Q: How does a binder grip a surface where greasy side chains, which favor burial, lie among charged ones that need water or a polar partner? That is the problem at this largely helical site on a response regulatory domain-containing protein from Chloroflexota.

The target is: MRHMDDLNPVVLYVEDDPMSREVMNLLLTRRMKLSHVYIWDDNADFANRLASLPHKPDIIFLDIHMEPLDGFAMLDILRGDPAYAKIPVVALTASVMNEEVTLLRTKGFDGALAKPVDQRNFADILRRLLNGEQVWRIT

The starting nanobody is: DVQLVESGGGVVQPGGSLRLSCVASGYAVSLLAVGWYRQAPGKEREKVAHISIEGKTEYADSAKGRFTISRDESKNTVYLQMNSLRPEDTAAYYCRALPVRDIDFYWGQGTLVTVSS

A: The structures and binding outcomes here are model predictions, so experiments might show something different. Numbering runs sequentially along each chain, without an antibody scheme, and every substitution is in the binder.

Q: Assume Arg96His, Leu98Ile and Ile103Arg are introduced in CDR3. Is binding predicted to drop?

A: Yes, sharply, and no reliable pose emerges. Originally, Arg96 and Leu98 rest against target Met19, while Ile103 lies on target Val23, Leu26 and Leu27. A charge on that nonpolar patch may be costly, though its effect is not isolated.

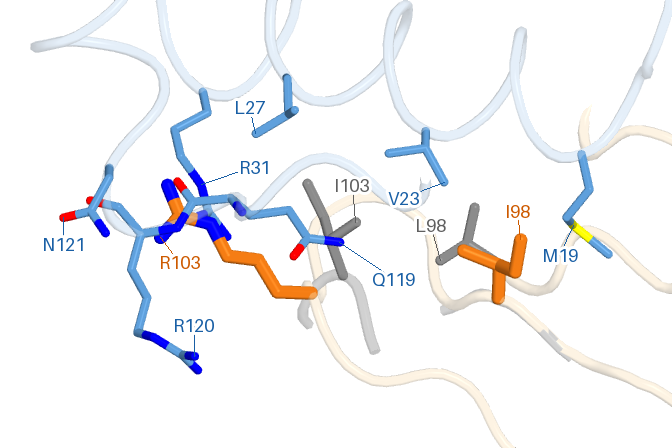
Ile103Arg and Leu98Ile are overlaid on the earlier pose, with old side chains gray, new ones orange and target residues, including Met19, Val23 and Leu27, blue. Here and below, any dashes link polar atoms that lie close in one sampled model; only those that persist from model to model count as bonds in the text.

Q: How does a design with Glu54Lys, Glu58Asp, Val100Tyr and Phe105Trp compare with the starting baseline?

A: Its predicted affinity falls far short. Lys54 could relieve repulsion between CDR2 and target Glu22, but shortening Glu58 risks its salt bridge to target Arg21. The other substitutions add bulk beside target Arg30, Met19 and Val23. Without a dependable pose, the cause stays open.

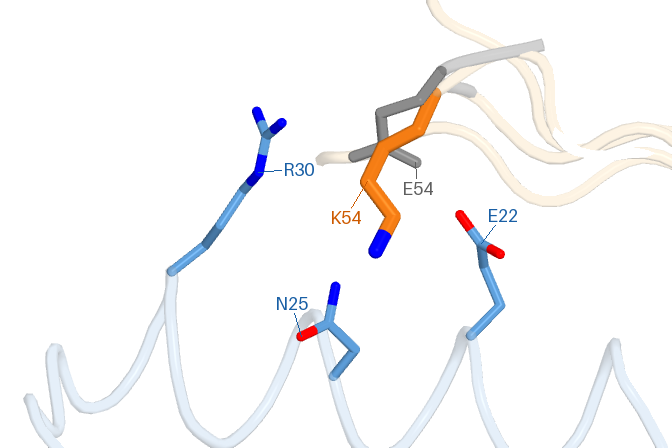
Glu54Lys is overlaid on the earlier pose near target Glu22, Asn25 and Arg30.

Q: Is predicted binding preserved, improved or reduced following Ala33Ser, Arg101Glu and Phe105Leu?

A: Greatly improved, making this the baseline. In CDR1, Ala33 simply rests against target Glu22, whereas serine hydrogen-bonds to it. Arg101 grazes target Arg31, while Glu101 makes a backbone hydrogen bond there. Leu105 keeps phenylalanine's contacts with target Met19 and Val23.

Framework Tyr37 and Lys47 also gain hydrogen bonds to target Asp17 and the Asp16 backbone, respectively, although some packing on target Leu26 goes. The binder may be seated better, but no single substitution can take the credit.

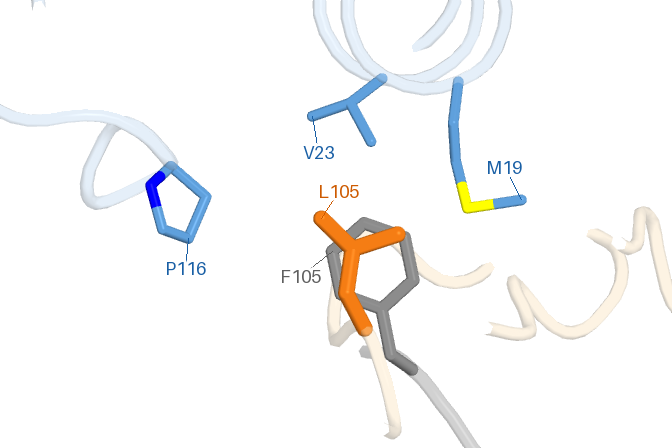
Phe105Leu is shown beside target Met19, Val23 and Pro116.

Q: Suppose this baseline receives Ser33Gly, Val34Ile, Glu101Phe and Leu105Ile. Is binding expected to drop?

A: Yes, steeply, with no settled binding mode. Glycine removes the hydroxyl suited to target Glu22, Phe101 removes an acid near target Arg31, and isoleucine changes the shape presented to target Met19 and Val23. Any could contribute.

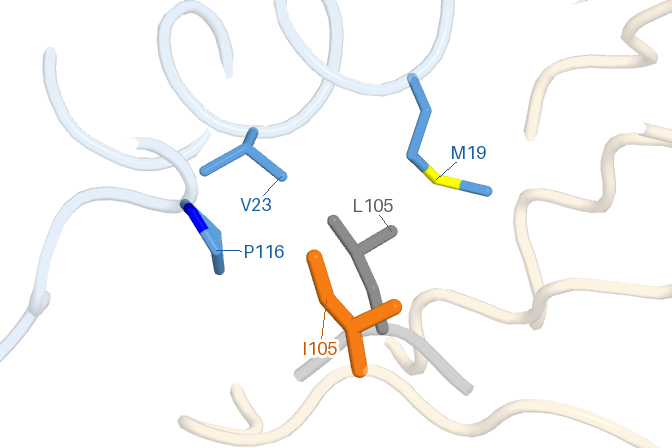
Leu105Ile appears with target Met19, Val23 and Pro116.

Q: How does the Ala28Ser, Leu32Phe and Ser33Ile design compare in affinity?

A: It is predicted to fall well below the baseline, and its placement is uncertain. Of these CDR1 positions, only 33 has a steady target contact beforehand. Isoleucine's side chain cannot hydrogen-bond to target Glu22, though the other substitutions might also disturb the loop.

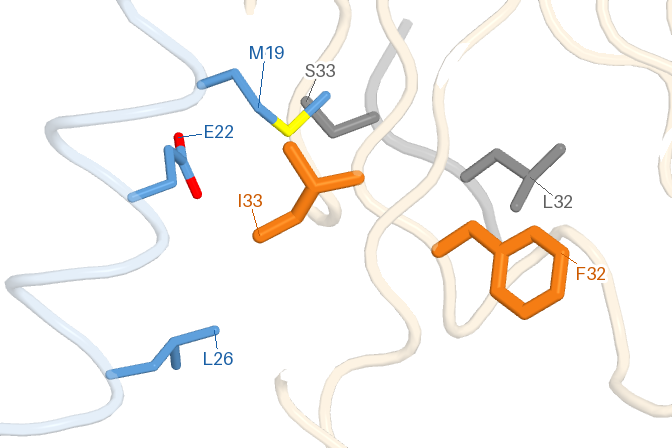
Ser33Ile and Leu32Phe are shown near target Met19, Glu22 and Leu26.

Q: Do Val34Tyr, His50Asn, Leu98Asn and Leu105Trp preserve, improve or reduce binding?

A: They greatly reduce predicted binding, leaving no trustworthy pose. Baseline His50 covers target Pro18 and Met19 and hydrogen-bonds to Glu22, while both leucines meet target Val23. Two small polar side chains and a bulky ring plausibly spoil that fit.

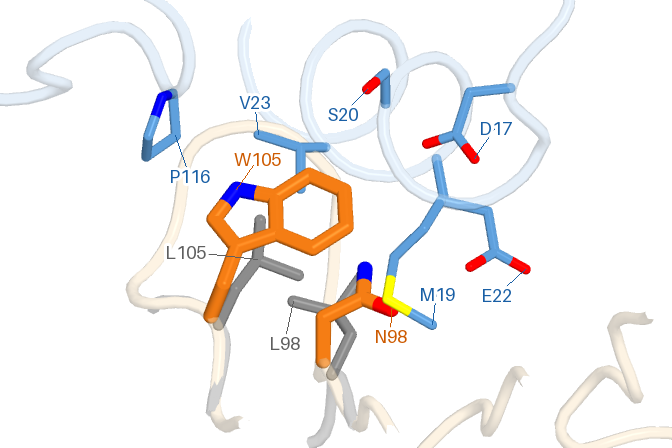
Leu105Trp and Leu98Asn are overlaid on the earlier pose near target Met19, Glu22, Val23 and Pro116.

Q: Assume Asp102Asn alone is introduced. Is binding predicted to drop?

A: No, it is predicted to stay about level. Either residue only brushes target Leu26 and Arg31, suggesting that this charge is dispensable. Binder Glu101 gains contact with target Arg30, and binder Asp104 a hydrogen bond to target Gln119, without evident benefit. The baseline keeps Asp102.

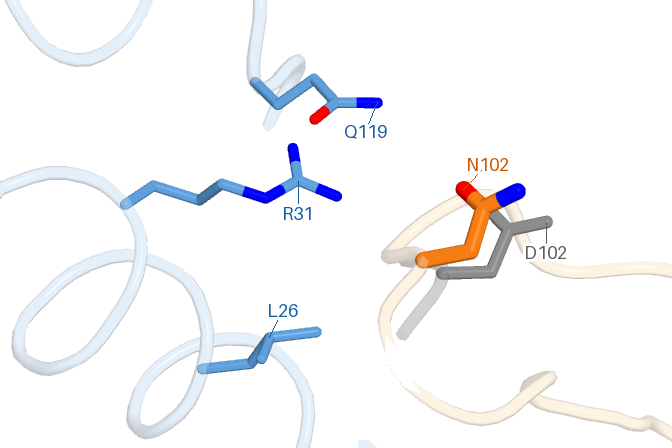
Asp102Asn is shown with target Leu26, Arg31 and Gln119.

Q: Where do Ser52Asn, Leu98Asn and Leu105Val leave affinity relative to the baseline?

A: Far lower in the prediction, with no clear docking arrangement. Ser52 hardly reaches target Glu22, but both leucines pack against target Val23. Making one polar and shortening the other probably weakens hydrophobic contact with that helix.

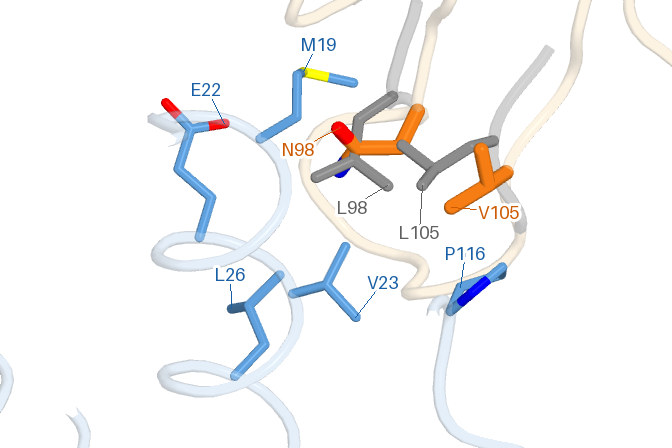
Leu98Asn and Leu105Val appear beside target Met19, Glu22, Val23 and Pro116.

Q: Is binding preserved, improved or reduced following Ser33Tyr, Val34Thr, Leu98Met and Glu101Asp?

A: Reduced, according to the model. Tyr33 packs against target Glu22 in place of serine's hydrogen bond, and binder His50 loses its bond to the same residue. Asp101 loses the backbone bond to target Arg31. Met98 adds contact with target Met19, apparently too little to offset these polar losses.

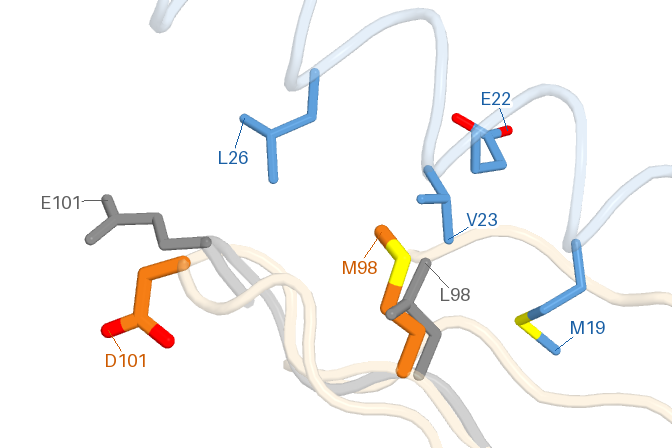
Leu98Met and Glu101Asp are shown with target Met19, Glu22, Val23 and Leu26.

Q: With Glu58Ile, Ala97Arg, Asp104Ser and Leu105Tyr, is binding predicted to drop?

A: Yes, heavily, and the binder cannot be placed reliably. Ile58 cannot form the salt bridge to target Arg21, while Arg97 and Tyr105 might crowd target Met19. Asp104 has only a glancing contact with target Gln119 to lose.

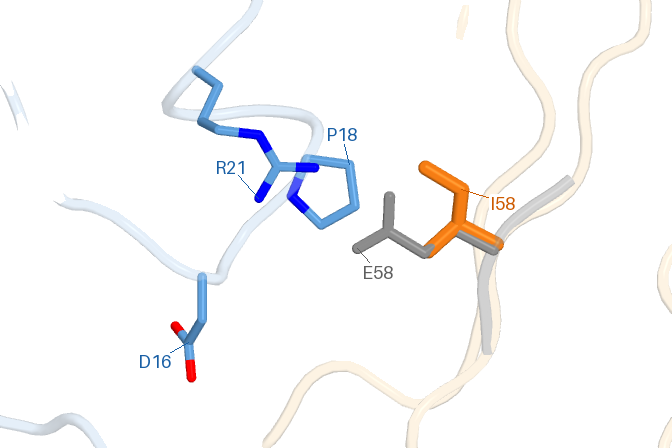
Glu58Ile is overlaid on the earlier pose beside target Asp16, Pro18 and Arg21.

Q: How does Leu98Met by itself compare with the baseline?

A: It matches closely in predicted affinity, and Leu98 stays. Methionine keeps the packing on target Glu22 and Val23 and also reaches Met19, so extra contact need not mean extra affinity. This points to its companion substitutions as the likelier trouble in the earlier Met98 design.

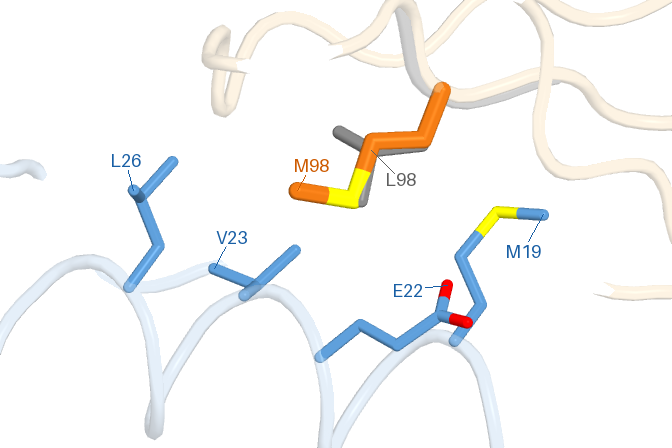
Leu98Met appears against target Met19, Glu22, Val23 and Leu26.

Q: Do Ser52Asn, Lys56Thr, Asp102Glu and Ile103Leu preserve, improve or reduce binding?

A: They improve predicted binding, and all carry forward. Leu103 retains isoleucine's contacts with target Val23, Leu26 and Gln119 and adds Leu27 and Arg31. The other substituted positions make little or no contact, and binder His50 loses its bond to target Glu22. Leucine's different branching may suit this patch, though it is not tested alone.

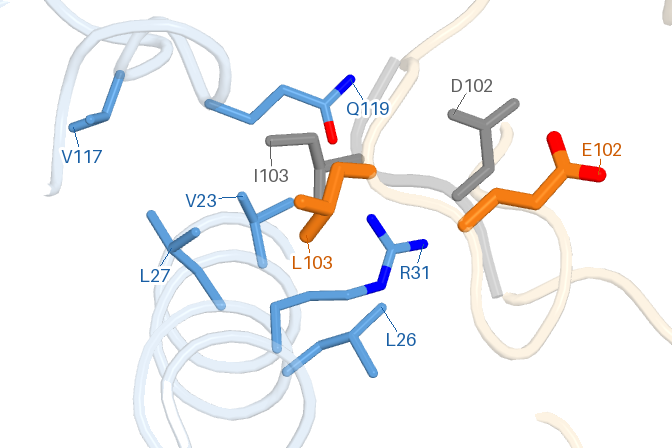
Ile103Leu and Asp102Glu are shown near target Val23, Leu26, Leu27, Arg31 and Gln119.

Q: Assume Val34Ile, Leu103His and Leu105Phe are introduced. Is binding expected to drop?

A: Yes, by a wide margin, with no convincing pose. Histidine puts a polar ring where leucine covers target Leu26 and Leu27, and phenylalanine adds bulk by target Met19, Val23 and Pro116. Either could upset the packing.

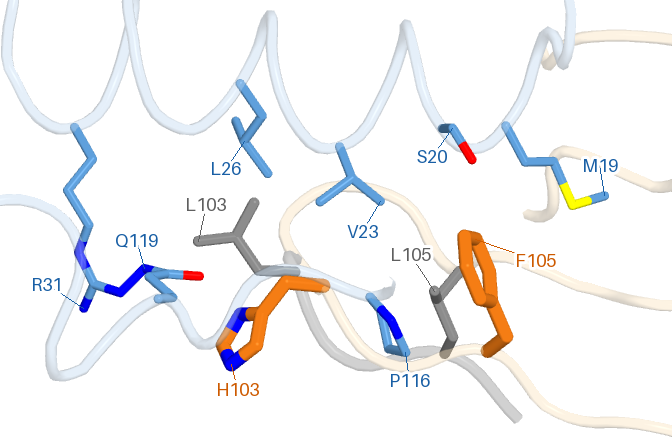
Leu103His and Leu105Phe appear with target Met19, Val23, Leu26 and Pro116.

Q: How does Pro99Leu compare with the baseline in affinity?

A: It is predicted to outperform it, and becomes the new baseline. Neither residue steadily touches the target. However, binder Glu102 and Leu103 gain backbone hydrogen bonds to target Gln119, and binder His50 regains its bond to target Glu22. In exchange, binder Glu101 loses a salt bridge to target Arg30, and Leu103 its contact with target Val23. Removing proline's backbone constraint may let CDR3 settle differently.

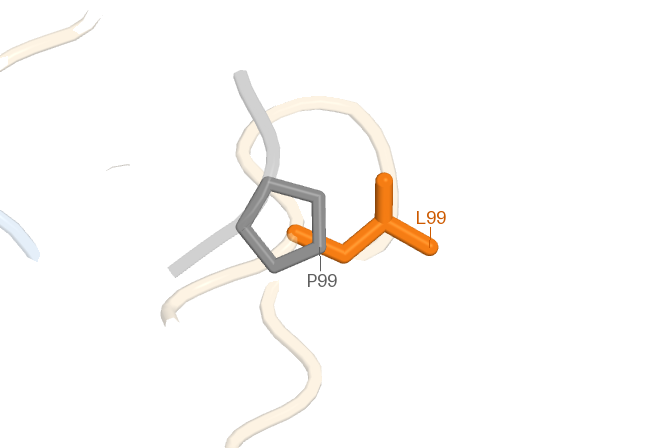
Pro99Leu is shown with no target residue close enough to draw.

Q: Is binding preserved, improved or reduced following Glu58Tyr, Arg96Pro, Leu98Ile and Glu102Ser?

A: Much reduced in the prediction. Tyr58 still meets target Pro18 but gives up the salt bridge to Arg21. Pro96 and Ile98 keep their packing partners, yet hydrogen bonds to target Asp16, Glu22, Arg31 and Gln119 are lost from binder positions 47, 50, 102 and 103, respectively. Packing alone seems insufficient.

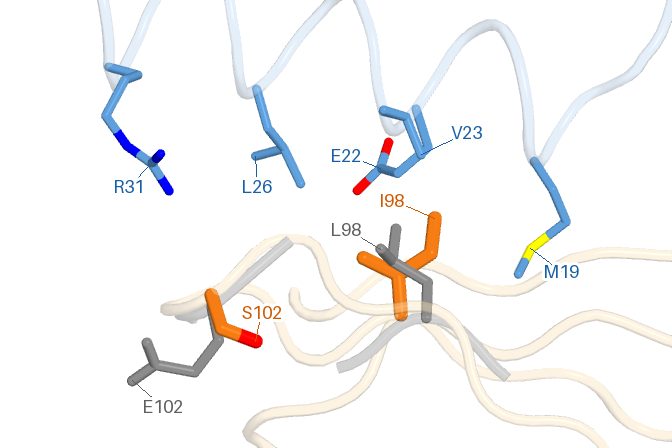
Leu98Ile and Glu102Ser are shown with target Met19, Glu22, Val23 and Arg31.

Q: Suppose the baseline takes Ser33Gly, Gly35Glu, Glu58Gln and Arg96Pro. Is binding predicted to drop?

A: Yes, severely, and the pose is unresolved. The design removes both the hydroxyl that bonds target Glu22 and the charge that pairs with target Arg21. An acid and a proline near target Met19 may compound those losses.

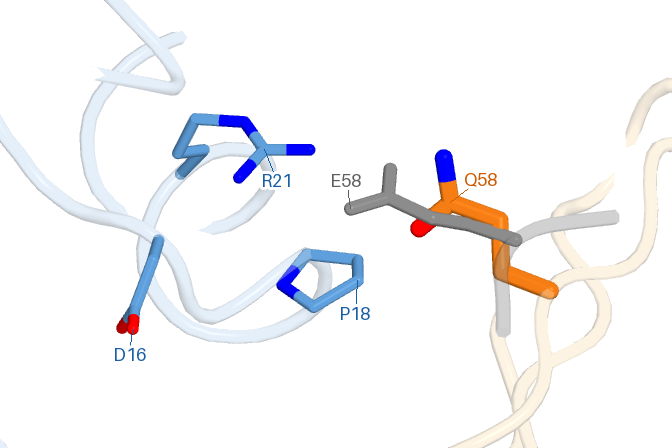
Glu58Gln appears beside target Asp16, Pro18 and Arg21.

Q: How does a design with Ser33Gly, Val34Thr and Leu105Phe compare?

A: Its computed affinity falls far short of the baseline. Gly33 loses the hydrogen bond to target Glu22, and binder Leu103 its backbone bond to target Gln119. Thr34 still only skims target Met19, and Phe105 keeps leucine's partners. The missing bonds offer an explanation, although binder Ile53 gains a backbone bond to target Glu22.

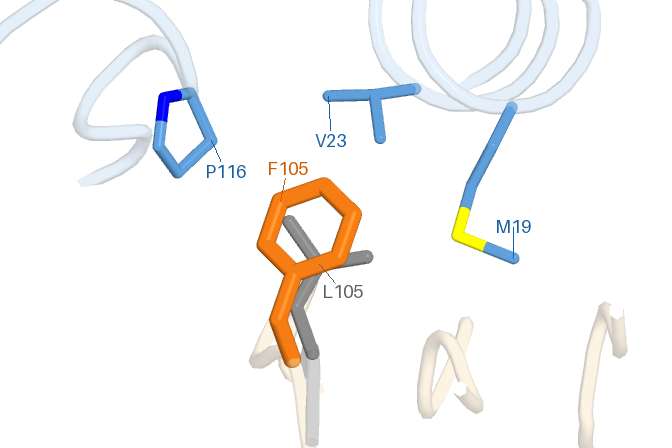
Leu105Phe is shown against target Met19, Val23 and Pro116.

Q: Which design comes out best overall?

A: The one carrying Ala33Ser, Ser52Asn, Lys56Thr, Pro99Leu, Arg101Glu, Asp102Glu, Ile103Leu and Phe105Leu. It is predicted to bind far better than the start, with a confidently modelled interface.

Its sequence is: DVQLVESGGGVVQPGGSLRLSCVASGYAVSLLSVGWYRQAPGKEREKVAHINIEGTTEYADSAKGRFTISRDESKNTVYLQMNSLRPEDTAAYYCRALLVEELDLYWGQGTLVTVSS

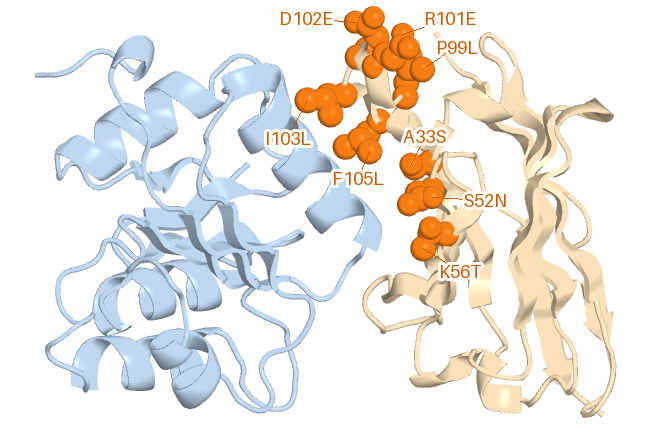
The whole final complex shows the target in pale blue and the binder in pale orange, with side chains that differ from the start as orange spheres.

Q: What does this target want from a binder?

A: The predictions favor aliphatic packing bordered by polar partners. Binder Leu98 and Leu105 cover target Met19 and Val23, with methionine tolerated at 98, while binder Leu103 covers target Leu26 and Leu27. Around them, binder Ser33 and His50 hydrogen-bond to target Glu22, binder Glu58 pairs with target Arg21, and framework Tyr37 and Lys47 hold the target's acidic loop. The CDR3 backbone bonds to target Arg31 and Gln119, and leucine is favored over proline at binder position 99.

The predictions disfavor designs that remove the hydroxyl at 33 or the glutamate at 58, put polar side chains at 98 or 103, or replace Leu105 with an aromatic or beta-branched residue. Those warnings come from combined substitutions, so each remains an inference.